# Tuning a helical minibinder against a recombinase catalytic domain

The target's only cysteine sits in a loop at the binding site, next to a phenylalanine and near a helix that offers both hydrophobic and polar side chains. The protein is a resolvase/invertase-type recombinase catalytic domain-containing protein from Pseudonocardiaceae, and the sequence may cover just one domain.

Target sequence: MSNLKPLAYGYLRLSPEIDDGTVRVIELKVKQHAEALGYEFATYFYEDGSGCFSAWNELLTEVQRADAHHVIVPSLDHLTSHPILRLSLLQRAQEAKVEVHELSDE

Starting binder, 75 residues: HAGSLSREEIRERIKAFLNRIFEIGQRLEREYAEWVASGRGSEEERREKRREMDALYDELAEAFRAYVRRLLAAA

Predicted structure:
């Protein structure tokens, strides 16, 4: 039987001040979390500091194209610092049948 | 007009409101990013615009909460 692991993607919002070493640590934790959940890790999407959510939309499109259902974020604050916009982004993920996992989730 | 809202009708109306909030937020953030990229606005003007946008997001959150309360009261 095929035992293909479900795919998971990472989403990071990068501030202009974040250094490369910190980004690498976060990337590793996101990938390891996906693998610990039993997923095959696909790739990362990065949102710059503009906050226009273009990378979020591209990620959801790619996840749907790949017939995947899992996105790992370091924390929900990486979506946006504004709670109402965060709810709207999560609603869009739900519409795409995508589950969003934080690193602190168990 | 129906006398009460079903659980599914409430979900659809909440979904629609949040999708509208997303459209507003994306437009504002894109316009802000384009304005900054054009080299316009002093640091002070950019901070003021950001505060105005944050205040609008707070107003949208209040409107959303009030809307949800109205939906639940009509259920």
């Amino acid at each position: 039987m095929s035992n293909l692991k479900p795919l998971a993607y990472g989403y990071l919002r990068l501030s202009p001040e974040i250094d490369d070493g910190t980004v690498r640590v976060i990337e590793l934790k996101v990938k390891q979390h996906a693998e610990a959940l039993g997923y095959e890790f696909a790739t990362y999407f990065y949102e710059d500091g503009s906050g226009c959510f273009s990378a979020w939309n591209e990620l959801l499109t790619e996840v749907q194209r790949a017939d995947a259902h899992h996105v790992i974020v370091p924390s929900l604050d990486h979506l946006t610092s504004h709670p109402i916009l965060r709810l709207s982004l999560l609603q869009r993920a739900q519409e795409a049948k995508v589950e969003v996992h934080e690193l602190s989730d168990e | 007009h129906a006398g009460s809202l079903s659980r599914e009708e409430i979900r659809e109306r909440i979904k629609a409101f949040l999708n509208r909030i997303f459209e507003i937020g994306q437009r504002l953030e894109r316009e802000y990013a384009e304005w900054v990229a054009s080299g316009r606005g002093s640091e002070e003007e950019r901070r003021e615009k950001r505060r105005e946008m944050d205040a609008l997001y707070d107003e949208l959150a209040e409107a959303f909460r009030a809307y949800v309360r109205r939906l639940l009261a009509a259920a």

The binder meets the site with two helices. All structures and binding effects described here are computed, and none has been measured. Each mutant is made from, and compared with, the best design so far, called the working design. Mutations always refer to the binder.

## 1. Y57A

Y57A is predicted to be severely damaging. Tyr57, on helix 2, lies against the target's His82 and Leu85. With alanine there, the binder cannot be placed reliably, which suggests that the large side chain helps seat it.

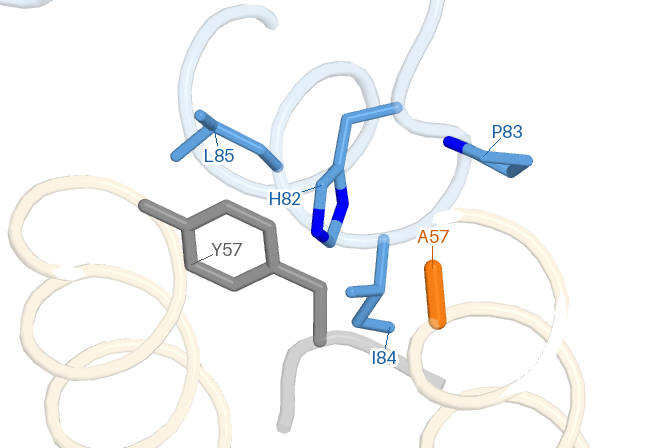
Y57A near target His82, Ile84 and Leu85, with the old side chain gray, the new one orange and target residues blue. These views use one predicted model apiece and draw its polar contacts as dashes; some don't hold up in repeat predictions, and the text doesn't count them.

## 2. I21L+E29A

Predicted affinity decreases sharply with I21L+E29A. On helix 1, Ile21 normally touches target Ile84, while Glu29 rests against target Gly51 and Cys52. The mutant has no trustworthy bound structure, and either mutation could be responsible.

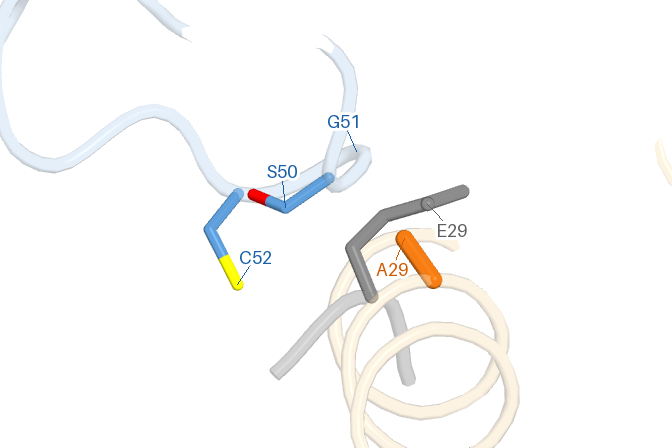
E29A beside target Ser50, Gly51 and Cys52.

## 3. G25D+E29K

G25D+E29K is computed to be highly unfavorable. Gly25 only grazes target Leu85, whereas Asp25 presses against it. Lys29 trades the glutamate's loop packing for a hydrogen bond to the target's Gly51 backbone. A carboxylate against leucine may be costly, but the charge reversal at 29 could matter too.

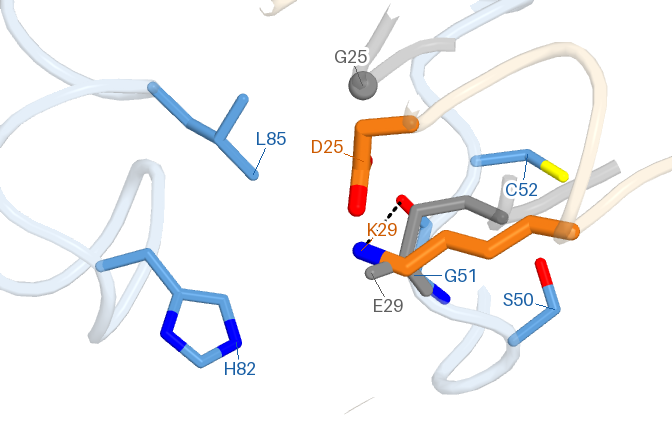
G25D and E29K with target Gly51, Cys52, His82 and Leu85.

## 4. K15L+F64N

K15L+F64N is predicted to be very harmful. Leu15, on helix 1, keeps the lysine's contacts with target Gln91 and Glu95. On helix 2, Phe64 covers target Ile84 and Leu87, but Asn64 reaches only Ile84. Binder Asn19 also switches its hydrogen bond from target Glu95 to Arg92. Replacing a ring with a small amide on a hydrophobic patch is a plausible cause, though it is not tested alone.

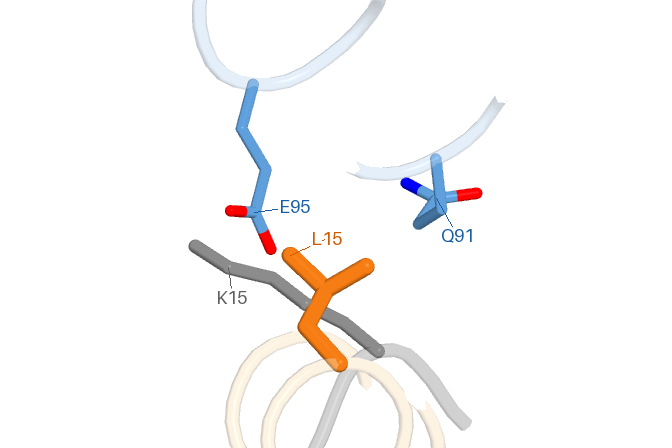
K15L beside target Gln91 and Glu95.

## 5. K15V+I21M

With K15V+I21M, predicted affinity decreases. Val15 touches target Gln91 but no longer Glu95. Met21 still meets target Ile84, while binder Ala61 loses contact with it. The fit around Ile84 may be disturbed, although the two mutations cannot be separated.

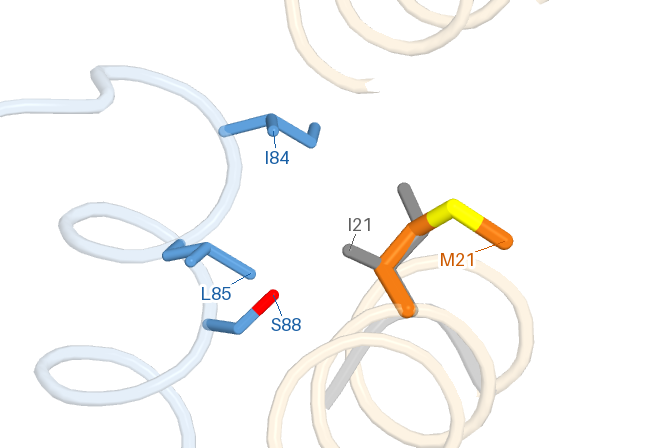
I21M with target Ile84, Leu85 and Ser88.

## 6. E29D

E29D is computed to be unfavorable. The shorter acid leaves target Gly51, contacts Cys52 and Phe53, and hydrogen bonds to the backbone of Phe53 and Ser54. Since the charge is unchanged, reach probably matters here, and new hydrogen bonds do not guarantee a better fit.

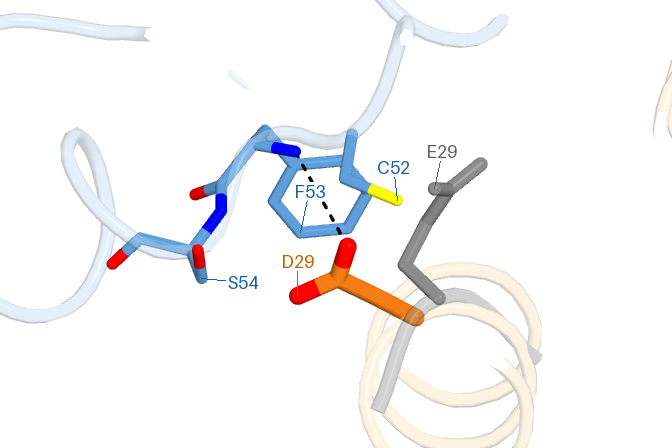
E29D near target Cys52, Phe53 and Ser54, with the old binder overlaid on the new pose.

## 7. F22T

Predicted affinity decreases steeply for F22T. Phe22, on helix 1, nestles among the target's Phe53, Leu89 and Arg92. Threonine keeps Arg92 and hydrogen bonds to target Ser88, but loses Phe53 and Leu89. It seems too small to fill the space.

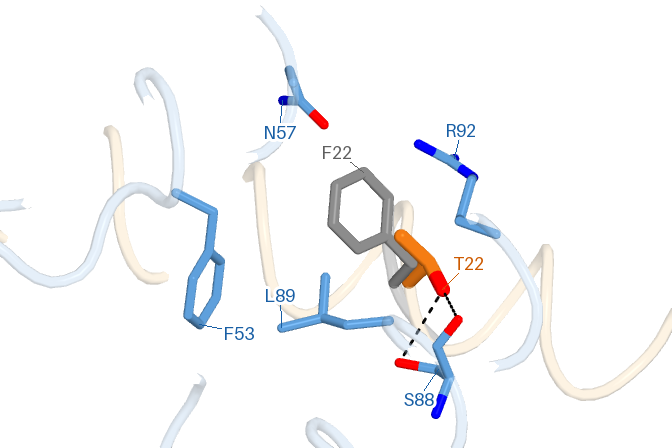
F22T among target Phe53, Ser88, Leu89 and Arg92.

## 8. F22L

F22L is predicted to be tolerated, with no clear gain or loss. Leucine retains target Phe53, Leu89 and Arg92 and adds Ser88. An aliphatic side chain of sufficient size can apparently stand in for the ring. The working design keeps Phe22.

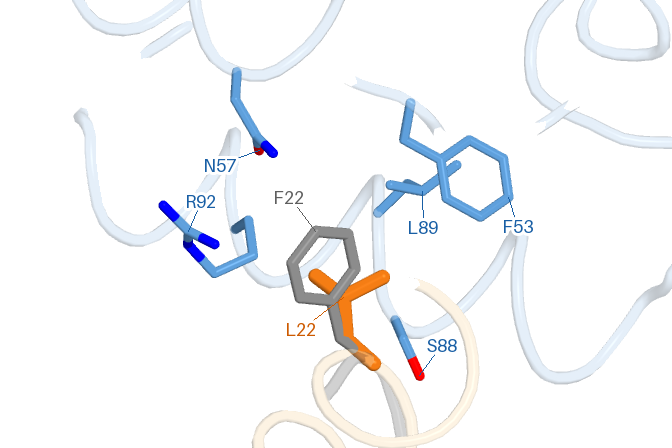
F22L among target Phe53, Ser88, Leu89 and Arg92.

## 9. K15A+E59R

Predicted affinity increases with K15A+E59R. Ala15 keeps target Gln91 and gives up Glu95, while position 59, on helix 2, has no lasting target contact as either residue. Alanine's preference for helices or altered surface charge might contribute, but the contacts do not explain the gain. Both mutations enter the working design.

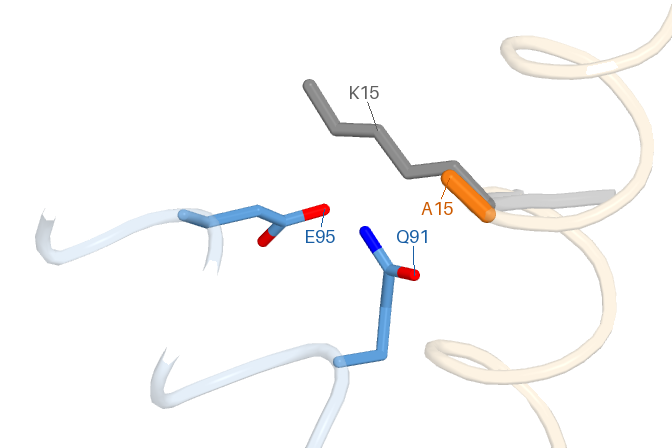
K15A beside target Gln91 and Glu95.

## 10. Q26E

Q26E is predicted to be advantageous. Gln26, on helix 1, hydrogen bonds to the backbone of target Cys52, whereas Glu26 bonds to target Asn57. A carboxylate is a good acceptor for an asparagine amide, which may explain the gain even though binder Ala33 loses touch with target Ser50. Glu26 is carried forward.

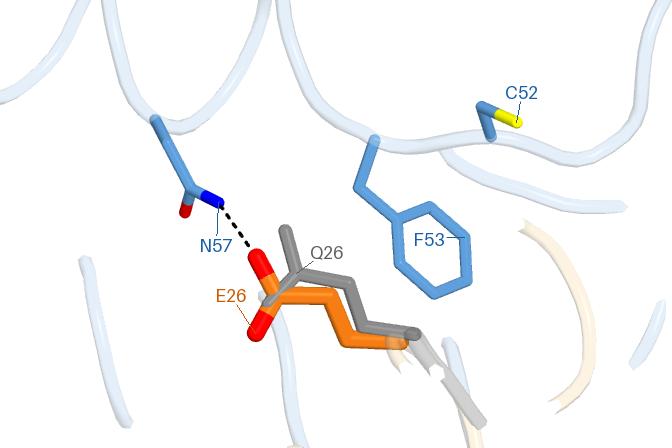
Q26E with target Cys52, Phe53 and Asn57.

## 11. A15N+L60N

A15N+L60N is predicted to be harmful. Asn15 adds a hydrogen bond to target Gln91, while Asn60, on helix 2, loses the leucine's faint contact with target Ile84. Asparagine suits helices less well than either residue it replaces, so the cost may lie within the binder.

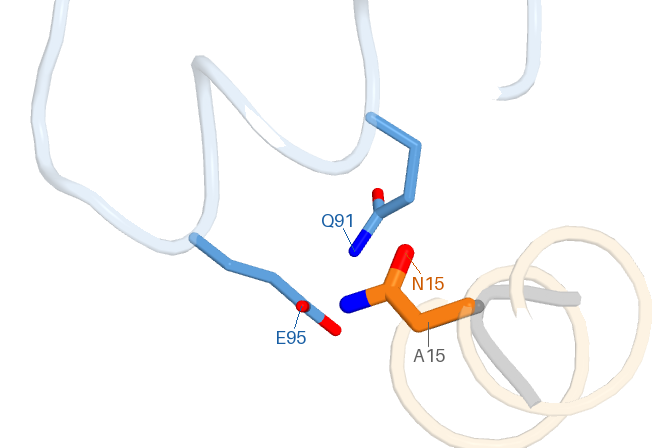
A15N beside target Gln91 and Glu95.

## 12. R11E

R11E is predicted to be harmless, leaving binding about the same. Neither residue at this helix 1 position holds a contact with the target, which fits the indifference to charge reversal. Arg11 stays.

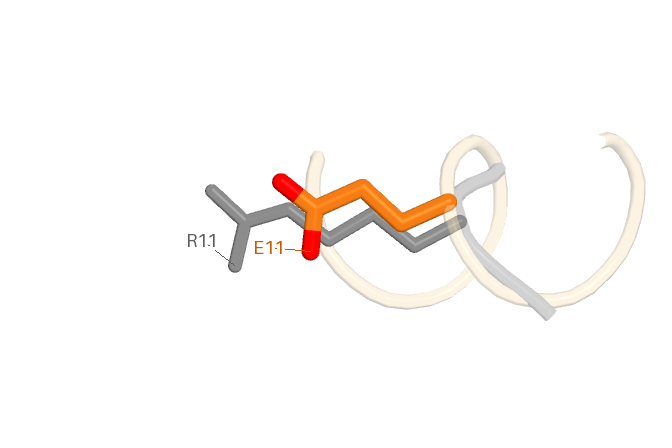
R11E, with no target residue near enough to draw.

## 13. A15D+D54E

A15D+D54E is computed to be unfavorable. Asp15 hydrogen bonds to target Gln91 but brings its negative charge close to Glu95. On helix 2, Glu54 still touches target His82 but loses the hydrogen bond that Asp54 makes to it. Repulsion, the missing bond or both could be at work.

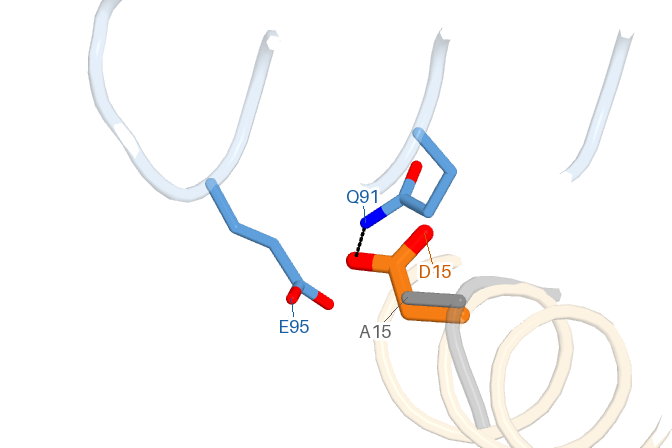
A15D beside target Gln91 and Glu95.

## 14. R50P

Predicted affinity decreases with R50P. Arg50 only brushes target His82, and proline loses that contact. Because proline lacks a backbone NH, distortion of helix 2 seems a likelier cause than so small a loss.

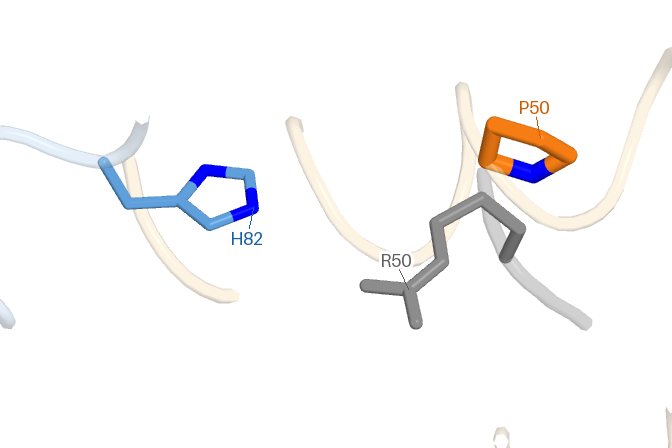
R50P near target His82.

## 15. E29K+Y57I

E29K+Y57I is predicted to be damaging. Lys29 touches target Gly51 as the glutamate does, and Ile57 keeps the tyrosine's partners, target His82 and Leu85. With the same neighbors before and after, the contacts leave the decline unexplained.

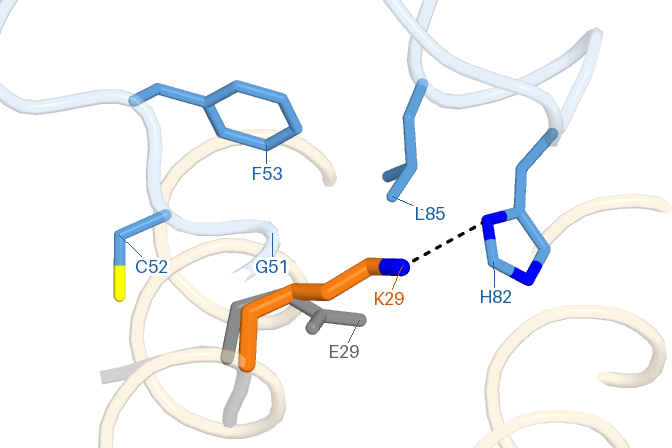
E29K with target Gly51, Cys52, Phe53, His82 and Leu85.

## 16. F22H

F22H is predicted to be tolerated, with little change either way. In the current working design, Phe22 touches target Leu89 and Arg92. Histidine keeps Arg92, exchanges Leu89 for Phe53 and hydrogen bonds to target Asn57. These gains may offset the ring's lower hydrophobicity. Phe22 is retained.

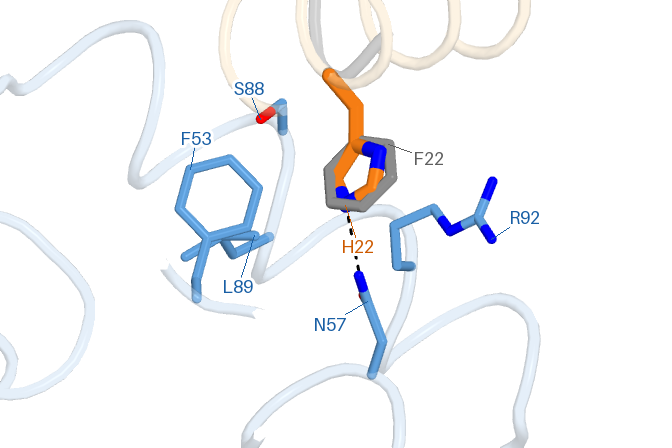
F22H among target Phe53, Asn57, Leu89 and Arg92.

## 17. E29S+R30L

For E29S+R30L, predicted affinity decreases. Ser29 replaces the glutamate's packing against target Gly51 with a hydrogen bond to its backbone, and also touches Cys52. Position 30 only skims target Cys52 as either arginine or leucine. The result fits a preference for glutamate at 29 without isolating it.

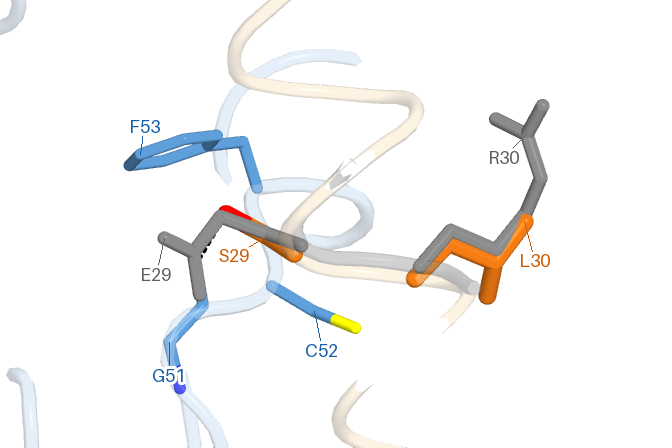
E29S and R30L along target Gly51, Cys52 and Phe53.

## 18. F22Q+R50T

F22Q+R50T is computed to be strongly unfavorable. Gln22 keeps target Leu89 and Arg92 and adds a hydrogen bond to the arginine, while Thr50 loses the marginal contact with target His82. A flexible amide may fill the space less well than a ring or leucine, but threonine could also weaken helix 2.

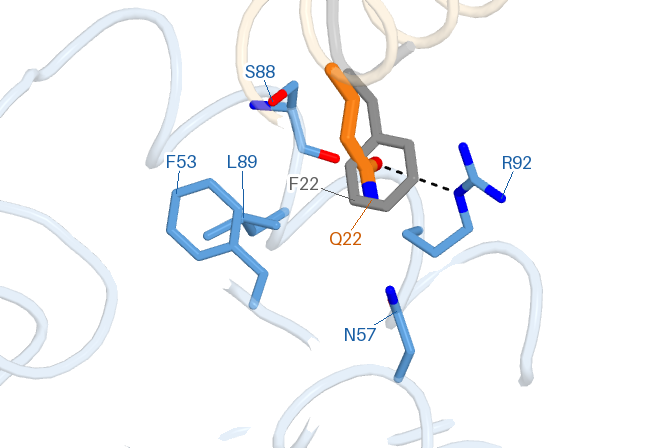
F22Q among target Phe53, Leu89 and Arg92.

## What this target wants from a binder

The best design is mutant 10, which carries K15A+Q26E+E59R. Its predicted affinity is far higher than the starting binder's, and its interface is modelled with confidence.

Final sequence: HAGSLSREEIRERIAAFLNRIFEIGERLEREYAEWVASGRGSEEERREKRREMDALYDRLAEAFRAYVRRLLAAA

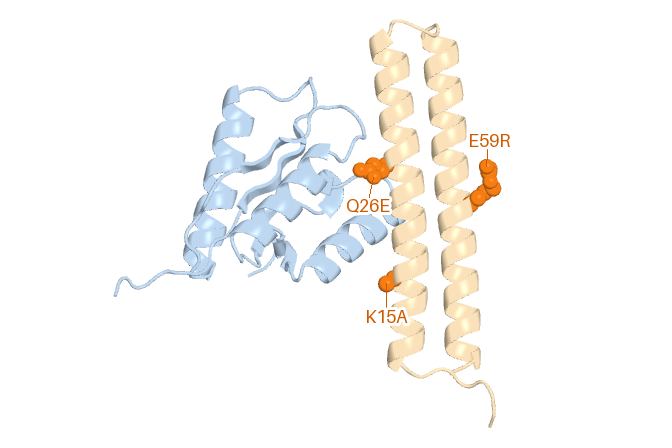
The final complex, with the target pale blue, the binder pale orange and side chains that differ from the start as orange spheres.

The predictions favor a hydrophobic center, with binder Leu18, Ile21, Ala61 and Phe64 covering the target's Ile84 and Leu87, and Tyr57 against its His82 and Leu85. Binder position 22, facing target Leu89 and Arg92, appears to need bulk and accepts phenylalanine, leucine or histidine.

Around that center, they favor binder Glu26 bonding to target Asn57, the only gain traced to a single mutation, and Glu29 against the target's Gly51 loop. The final model also keeps hydrogen bonds from binder Asp54 to target His82 and from binder Asn19 to target Glu95. Alanine is favored at 15, though only in combination with Arg59.

In the binder, the predictions argue against alanine at 57, threonine at 22, aspartate at 29 and proline at 50. Paired mutations suggest, less firmly, avoiding polar residues against the target's hydrophobic patch and an acid next to its Glu95. Extra hydrogen bonds appear in several mutants with lower predicted affinity, so weigh each new bond against the packing it displaces.